Engineer: The target is a phosphoesterase from Planctomycetota, possibly a single domain of it: MTRIAIVSDTHGHVPNTLAAIERLGRLDVSQVIHCGDIGSASIVPLFESWPTHFVFGNVDGNEASLRMAIADAGQTCHERFGELELDGRRIAFLHSDDARRFRSVIDSQEYDLVCYGHTHSAEHHHDGETLVLNPGALYRAQPHTLAVVDLPELTVESIVV

The starting design is a 67-residue minibinder: QEDEEEREILEELREAFNLIMSMFFVEMRKYLKKNGFSPEEQKRIFKVFRVVARLMMELMEEYEDER

Backbone model:
């Protein structure tokens, strides 16, 4: 059994991100996926306690600075689309500001889980066999949330931050 | 012009504040662990830090909105 955390849309807001870090520290997660709109290189070191996978969102214009911060932290930058296989489950993650790509990834049915961000609205639903999940946002959302997913079961829990 | 320059300055200040907070968090965590603070003591200390940092971010956002 593997437990992962999904976060998104930090927008450089260190205080809200620190609140999420405190919650994550009590959830026994093994990895973190950040679905984009990181907002600032200063967000990256806050995730030092876990292997963390980042994609860029639509506000992440300073990609060189973000790549450097991610590399310096020993974390993984997936540019604008990431994929993992964990506990027998295939996972894709992207920000979804490219709506055509987002739809194509879901329609492919190649993934058990597709994680996205951008809308700042926490939700999940099935599209065919694929679970589609937005963890919500850590900035400009009411409330601020993150998600925890248990694998291989694909059980989702929304965590208010 | 002046609004654009002020906006750029405010973004630089926000980034600097974020870097300072991030560095402070990392070093504070190391200090507390090295000096044997309990997890509960660490939680209380970071809660105070977080509250202060949040208030400062809110003040900066409020100033930007007034402009």
């Amino acid at each position: 059994m593997t437990r992962i955390a999904i976060v998104s849309d930090t927008h450089g807001h260190v205080p809200n991100t620190l609140a999420a870090i405190e919650r994550l520290g009590r959830l026994d997660v093994s990895q973190v996926i950040h679905c984009g709109d990181i907002g600032s290189a200063s967000i990256v070191p806050l995730f030092e306690s876990w292997p963390t996978h980042f994609v860029f969102g639509n506000v992440d214009g300073n990609e060189a600075s973000l790549r450097m911060a991610i590399a310096d932290a020993g974390q993984t930058c997936h540019e604008r689309f990431g994929e993992l296989e964990l506990d027998g489950r295939r996972i894709a993650f992207l920000h979804s500001d490219d709506a055509r790509r987002f739809r194509s990834v879901i329609d492919s049915q190649e993934y058990d889980l597709v994680c996205y961000g951008h809308t700042h609205s926490a939700e999940h639903h099935h599209d065919g066999e694929t679970l589609v999940l937005n963890p919500g946002a850590l900035y400009r959302a009411q409330p601020h949330t993150l998600a925890v997913v248990d694998l291989p079961e694909l059980t989702v829990e929304s965590i208010v931050v | 012009q002046e609004d654009e320059e002020e906006r750029e300055i405010l973004e630089e200040l926000r980034e600097a504040f974020n870097l300072i907070m991030s560095m402070f968090f990392v070093e504070m965590r190391k200090y507390l662990k090295k000096n044997g603070f309990s997890p509960e003591e660490q939680k209380r200390i970071f809660k105070v830090f977080r509250v202060v940092a949040r208030l400062m971010m809110e003040l900066m956002e409020e100033y930007e909105d007034e402009r």

Analyst: All structures here are computed, and every verdict on binding is a prediction drawn from a modeled interface rather than a measurement.

Engineer: What do E15->S, F25->L and R54->M do to the binder?

Analyst: The mutant is predicted to bind worse. The mutations remove a charge from each helix and trim an aromatic side chain on the first. Neither this mutant nor the start has a reliable placement on the target, so contacts cannot explain the difference.

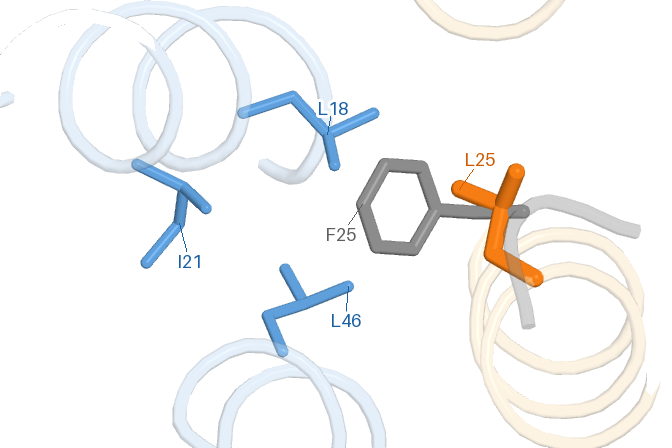
Binder F25->L near target L18, I21 and L46, with the old side chain gray, the new one orange and the target's residues blue. Only one of the repeated predictions is pictured each time, with dashes for its possible hydrogen bonds; the text counts only contacts that most of the models share.

Engineer: What about F25->T, R29->Y, K43->E and R54->E?

Analyst: Predicted affinity decreases. The binder becomes considerably more negative, with two charge reversals on its second helix, but the docking remains too uncertain to show whether that matters.

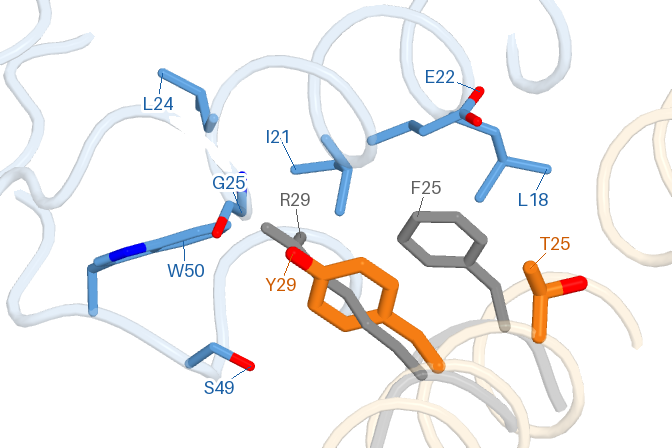
Binder R29->Y and F25->T near target L18, I21, E22, S49 and W50, with the old binder overlaid on the new pose.

Engineer: And M21->R, R29->H and R54->Y?

Analyst: That combination is predicted to be deleterious. Again there is no trustworthy binding geometry from which to read a cause, and the start remains the working design.

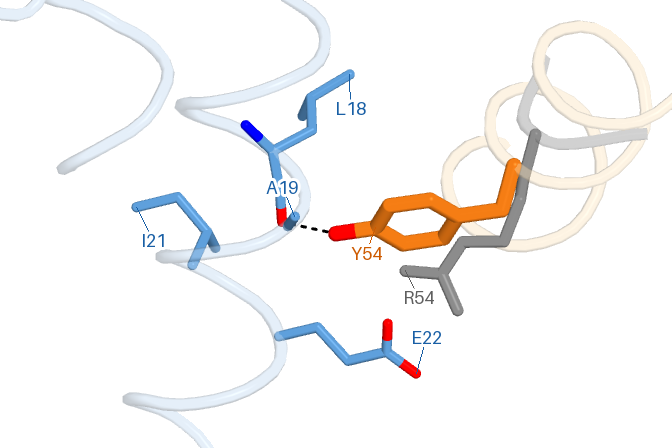
Binder R54->Y near target L18, A19, I21 and E22, with the old binder overlaid on the new pose.

Engineer: How does E61->A fare alone?

Analyst: It is predicted to be neutral. Binder A61, toward the end of the second helix, makes no lasting contact with the target, which fits the lack of effect. The mutation is not kept.

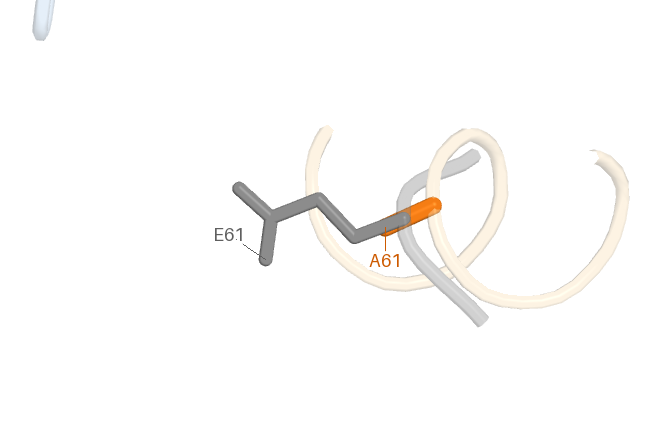
Binder E61->A, with the old binder overlaid on the new pose and no target residue close enough to draw.

Engineer: What happens with F25->A, K30->R, K47->R and F49->V?

Analyst: Predicted affinity increases, and a defined interface appears. On the binder's first helix, A25 rests against target L18, while R30 lies along target E48 and forms a salt bridge with it. On the second, R47 pairs similarly with target E22, although it also comes near the positive target R26. Binder V49 has no persistent partner.

Arginine can offer a carboxylate paired hydrogen bonds, and the smaller hydrophobic side chains may let the helices settle closer, but no single mutation can take the credit. All four enter the working design.

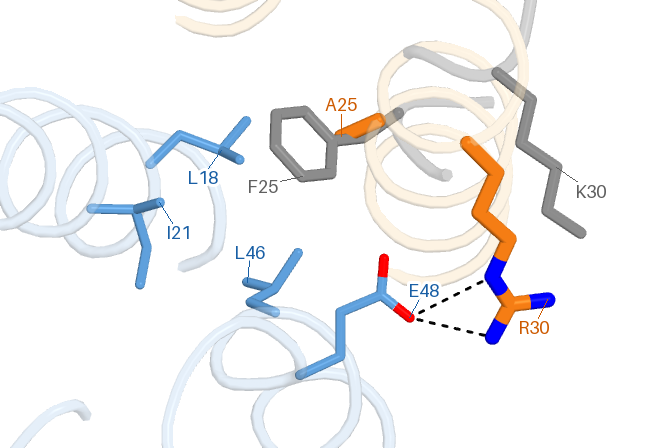
Binder F25->A and K30->R near target L18, I21, L46 and E48.

Engineer: From there, what do L19->Q, R50->K and E61->P do?

Analyst: The mutant is predicted to bind much worse, with no dependable placement. Binder R50 lay against target L18 and A19 and formed a salt bridge with target E22; lysine keeps the charge but has a different reach and shape. Binder L19 and E61 only grazed target S42 and H13, respectively, though proline at 61 could disturb the helix.

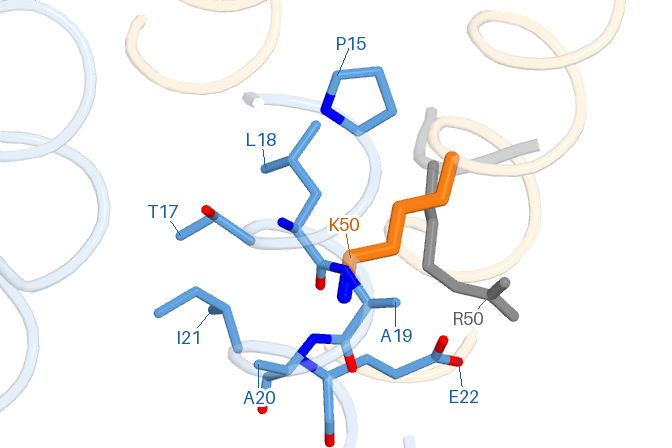
Binder R50->K near target P15, L18, A19 and E22, with the mutant overlaid on the earlier pose.

Engineer: What about just V26->F?

Analyst: It is predicted to be strongly deleterious. Binder V26 nestles against target P45 and L46, and with phenylalanine the docking becomes uncertain. Both side chains are hydrophobic, so the likely problem is that the ring is too large for this spot.

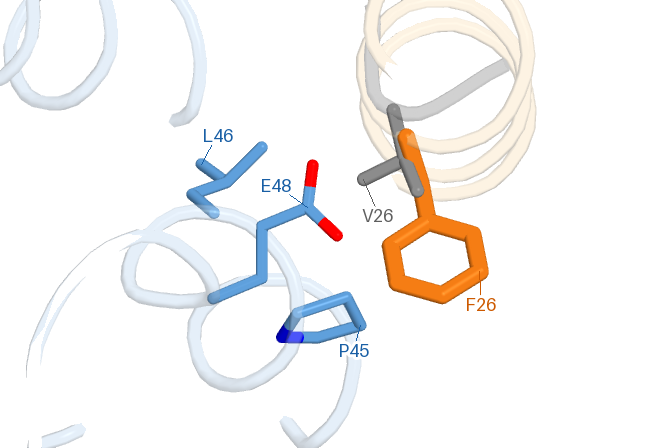
Binder V26->F near target P45, L46 and E48.

Engineer: How do S22->E, A25->G, V26->R and R30->E fare?

Analyst: Predicted affinity decreases sharply, and the defined pose is lost. Binder S22 hydrogen-bonded to the backbone of target S42, where glutamate may not fit. Glycine removes the methyl group that met target L18, and arginine brings bulk and charge to target P45 and L46. Binder E30 would repel its former partner, target E48. Any of these could contribute.

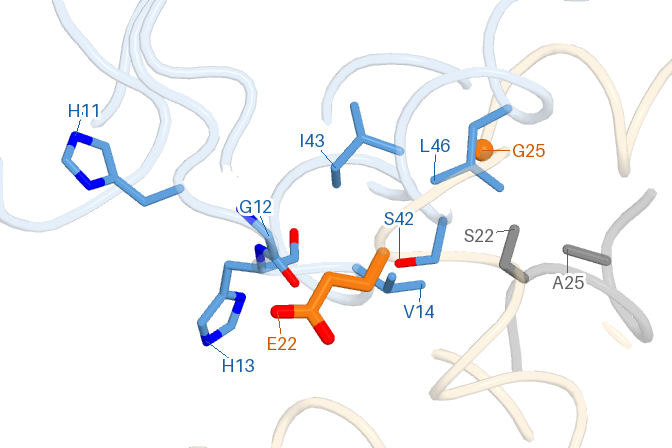
Binder S22->E and A25->G near target H13, V14, S42 and L46, with the mutant overlaid on the earlier pose.

Engineer: And L19->A, R29->E, A53->L and M57->R?

Analyst: This mutant is predicted to bind far worse and has no reliable placement. Binder A53 and M57 both sat against target P15, whose nonpolar ring may be crowded by leucine or poorly matched by arginine. Binder L19 only brushed target S42, and binder R29 did the same with target I21 and S49.

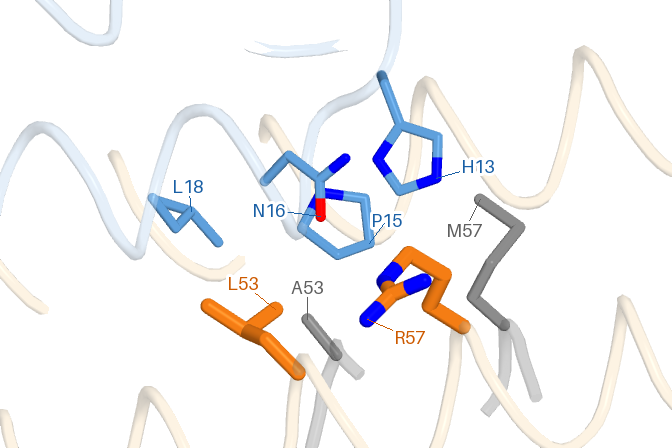
Binder M57->R and A53->L near target H13, P15, N16 and L18, with the mutant overlaid on the earlier pose.

Engineer: What if M57->R comes with L19->H and A25->P?

Analyst: Predicted affinity again falls steeply, leaving the docking unresolved. Proline at binder 25 probably distorts the first helix where alanine met target L18. Replacing binder M57, which covered target P15, may also matter, as may changing the peripheral binder L19, but their effects cannot be separated.

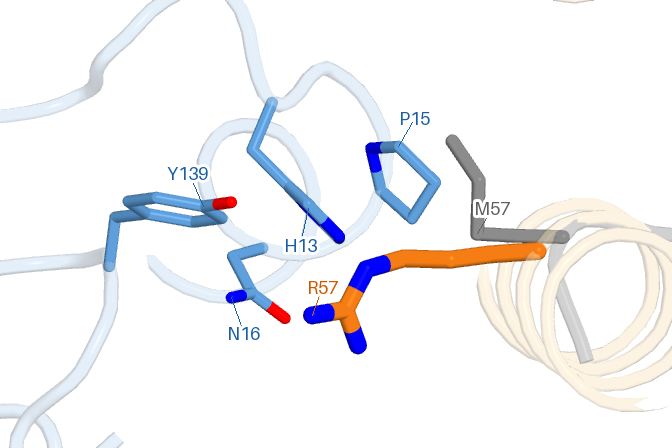
Binder M57->R near target H13, P15, N16 and Y139, with the mutant overlaid on the earlier pose.

Engineer: What does R50->Y do by itself?

Analyst: It is predicted to be strongly beneficial and joins the working design. Binder Y50 gives up the salt bridge to target E22 but lies against that residue as well as target L18 and A19. A broad ring plausibly suits this largely nonpolar stretch of helix.

The rest of the interface adjusts too. Binder S22 now meets target V14, binder F46 meets target E22, and binder R54 meets target P15, while binder K43 leaves target R26.

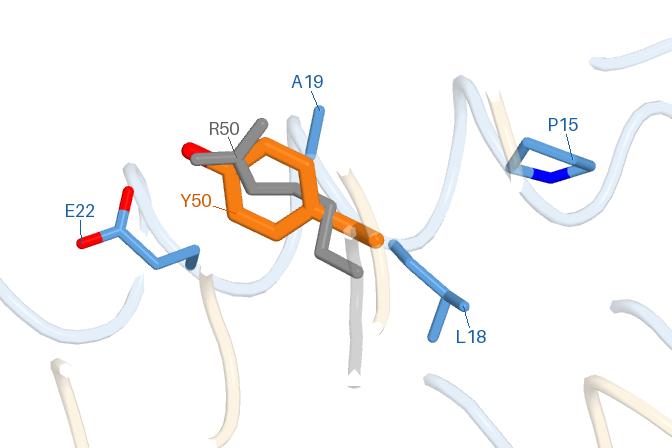
Binder R50->Y near target P15, L18, A19 and E22.

Engineer: What about S22->V, F46->V and Y50->G?

Analyst: The mutant is predicted to bind much worse, without a settled pose. Binder F46 covered target L18, I21 and E22, beside the area covered by binder Y50, so losing both rings may leave that helix too bare. Valine at binder 22 also lacks the hydroxyl that can bond to the backbone of target S42.

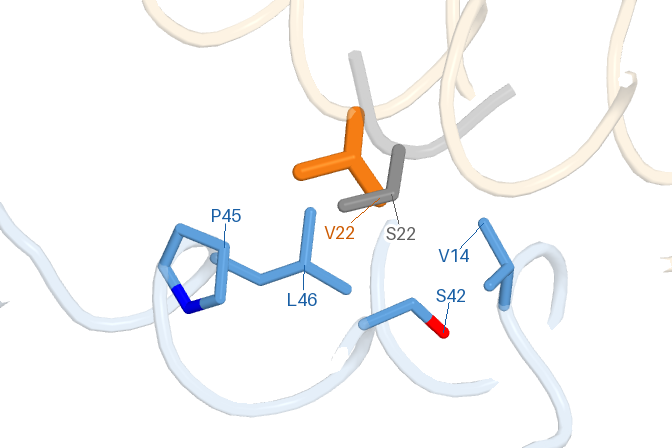
Binder S22->V near target V14, S42, P45 and L46.

Engineer: How about N18->L, S22->Y, V26->W and R47->Y?

Analyst: Together they are predicted to be highly deleterious, and the placement becomes unreliable. Leucine cannot reproduce the side-chain hydrogen bonds of binder N18, which engaged the backbone of target G12 and V14. Tyrosine at 47 cannot form the salt bridge to target E22. Large rings at binder 22 and 26 may also crowd target V14, S42, P45 and L46, consistent with V26->F.

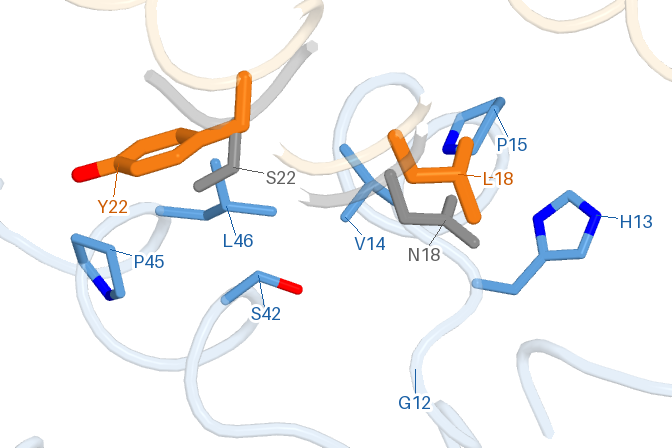
Binder S22->Y and N18->L near target G12, V14, S42, P45 and L46, with the mutant overlaid on the earlier pose.

Engineer: What is the effect of F37->E?

Analyst: Predicted affinity decreases greatly. Position 37 lies in the loop between the binder's helices, and neither side chain keeps contact with the target, so direct contacts do not explain it. Elsewhere, binder N18 loses its hydrogen bond to target V14, binder S22 slips off V14, and binder Y50 leaves target E22. The phenylalanine may help hold the two helices in register.

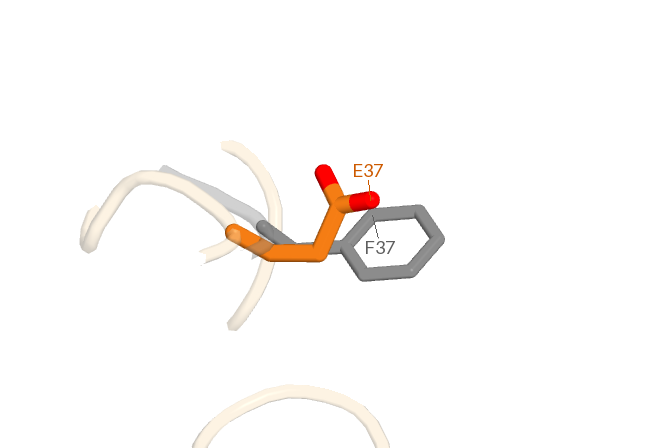
Binder F37->E, with no target residue close enough to draw.

Engineer: And A25->L, R29->Y and R54->T?

Analyst: Binding is predicted to be far worse, with no clear docking geometry. Binder R29 hydrogen-bonded to target S49 and the backbone of target L46, while binder R54 rested on target P15 and bonded to target N16. The replacements may be unable to make those links, and leucine may be too bulky where binder A25 met target L18.

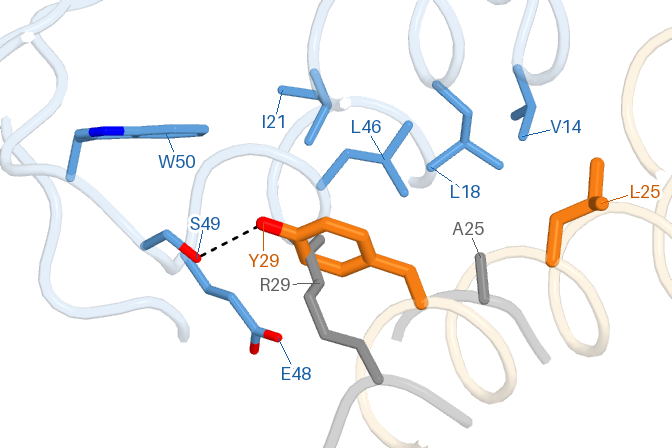
Binder R29->Y and A25->L near target L18, I21, L46, E48, S49 and W50.

Engineer: What do S22->V, K43->F and Y50->G give?

Analyst: The mutant is predicted to bind better, and all three mutations are kept. Binder K43 had no steady partner, whereas F43 lies against target I21, G25, S49 and W50, a patch well suited to a flat hydrophobic ring. Binder V22 trades its contact with target S42 for one with target L46 and retains target V14. Binder G50 only skims target P15 and L18.

Binder R30 and R47 gain packing against target E48 and E22, respectively, and binder F46 reaches target L46. Meanwhile, binder N18 loses its hydrogen bonds to the target backbone, and binder A25 leaves target L18.

S22->V and Y50->G also appeared in the deleterious mutant with F46->V. The contrast suggests that keeping F46, adding F43 or both account for the different outcome.

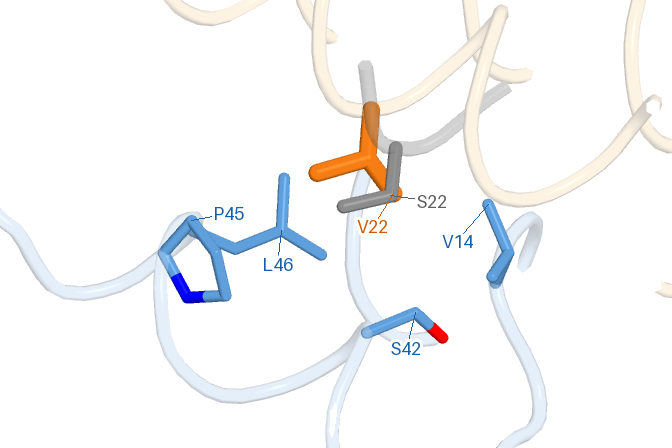
Binder S22->V near target V14, S42, P45 and L46.

Engineer: Which design is best overall?

Analyst: That last mutant, which is predicted to bind far better than the start. It carries S22->V, F25->A, K30->R, K43->F, K47->R, F49->V and Y50->G: QEDEEEREILEELREAFNLIMVMFAVEMRRYLKKNGFSPEEQFRIFRVVGVVARLMMELMEEYEDER

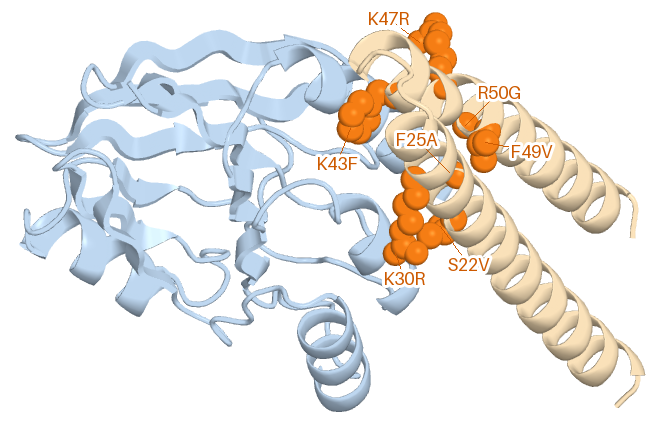
The whole final complex, with the target pale blue, the binder pale orange and side chains that differ from the start as orange spheres.

Engineer: So what does this target want from a binder?

Analyst: The predictions favor a hydrophobic center with polar contacts around it. On the binder's second helix, aromatic F43 and F46 cover the target surface around L18, I21, L46 and W50, with binder V49 also meeting target L18. Binder A53 and M57 supply nonpolar contact with target P15. At binder 50, tyrosine is favored over arginine, although glycine is tolerated in the design carrying both F43 and F46.

On the first helix, the predictions favor compact side chains: valine at 22 and 26 against target V14, P45 and L46, alanine at 25, and N18 beside target V14. Around the edge, binder arginines 29 and 30 form salt bridges with target E48, R47 lies against target E22, and R54 hydrogen-bonds to target N16.

The clearest things to avoid are a bulky ring at binder 26 and replacing the loop's F37 with glutamate. Less certainly, because these mutations came in groups, the predictions disfavor helix prolines, acidic residues facing target E48, arginine at 57, and removing the rings at 46 and 50 together.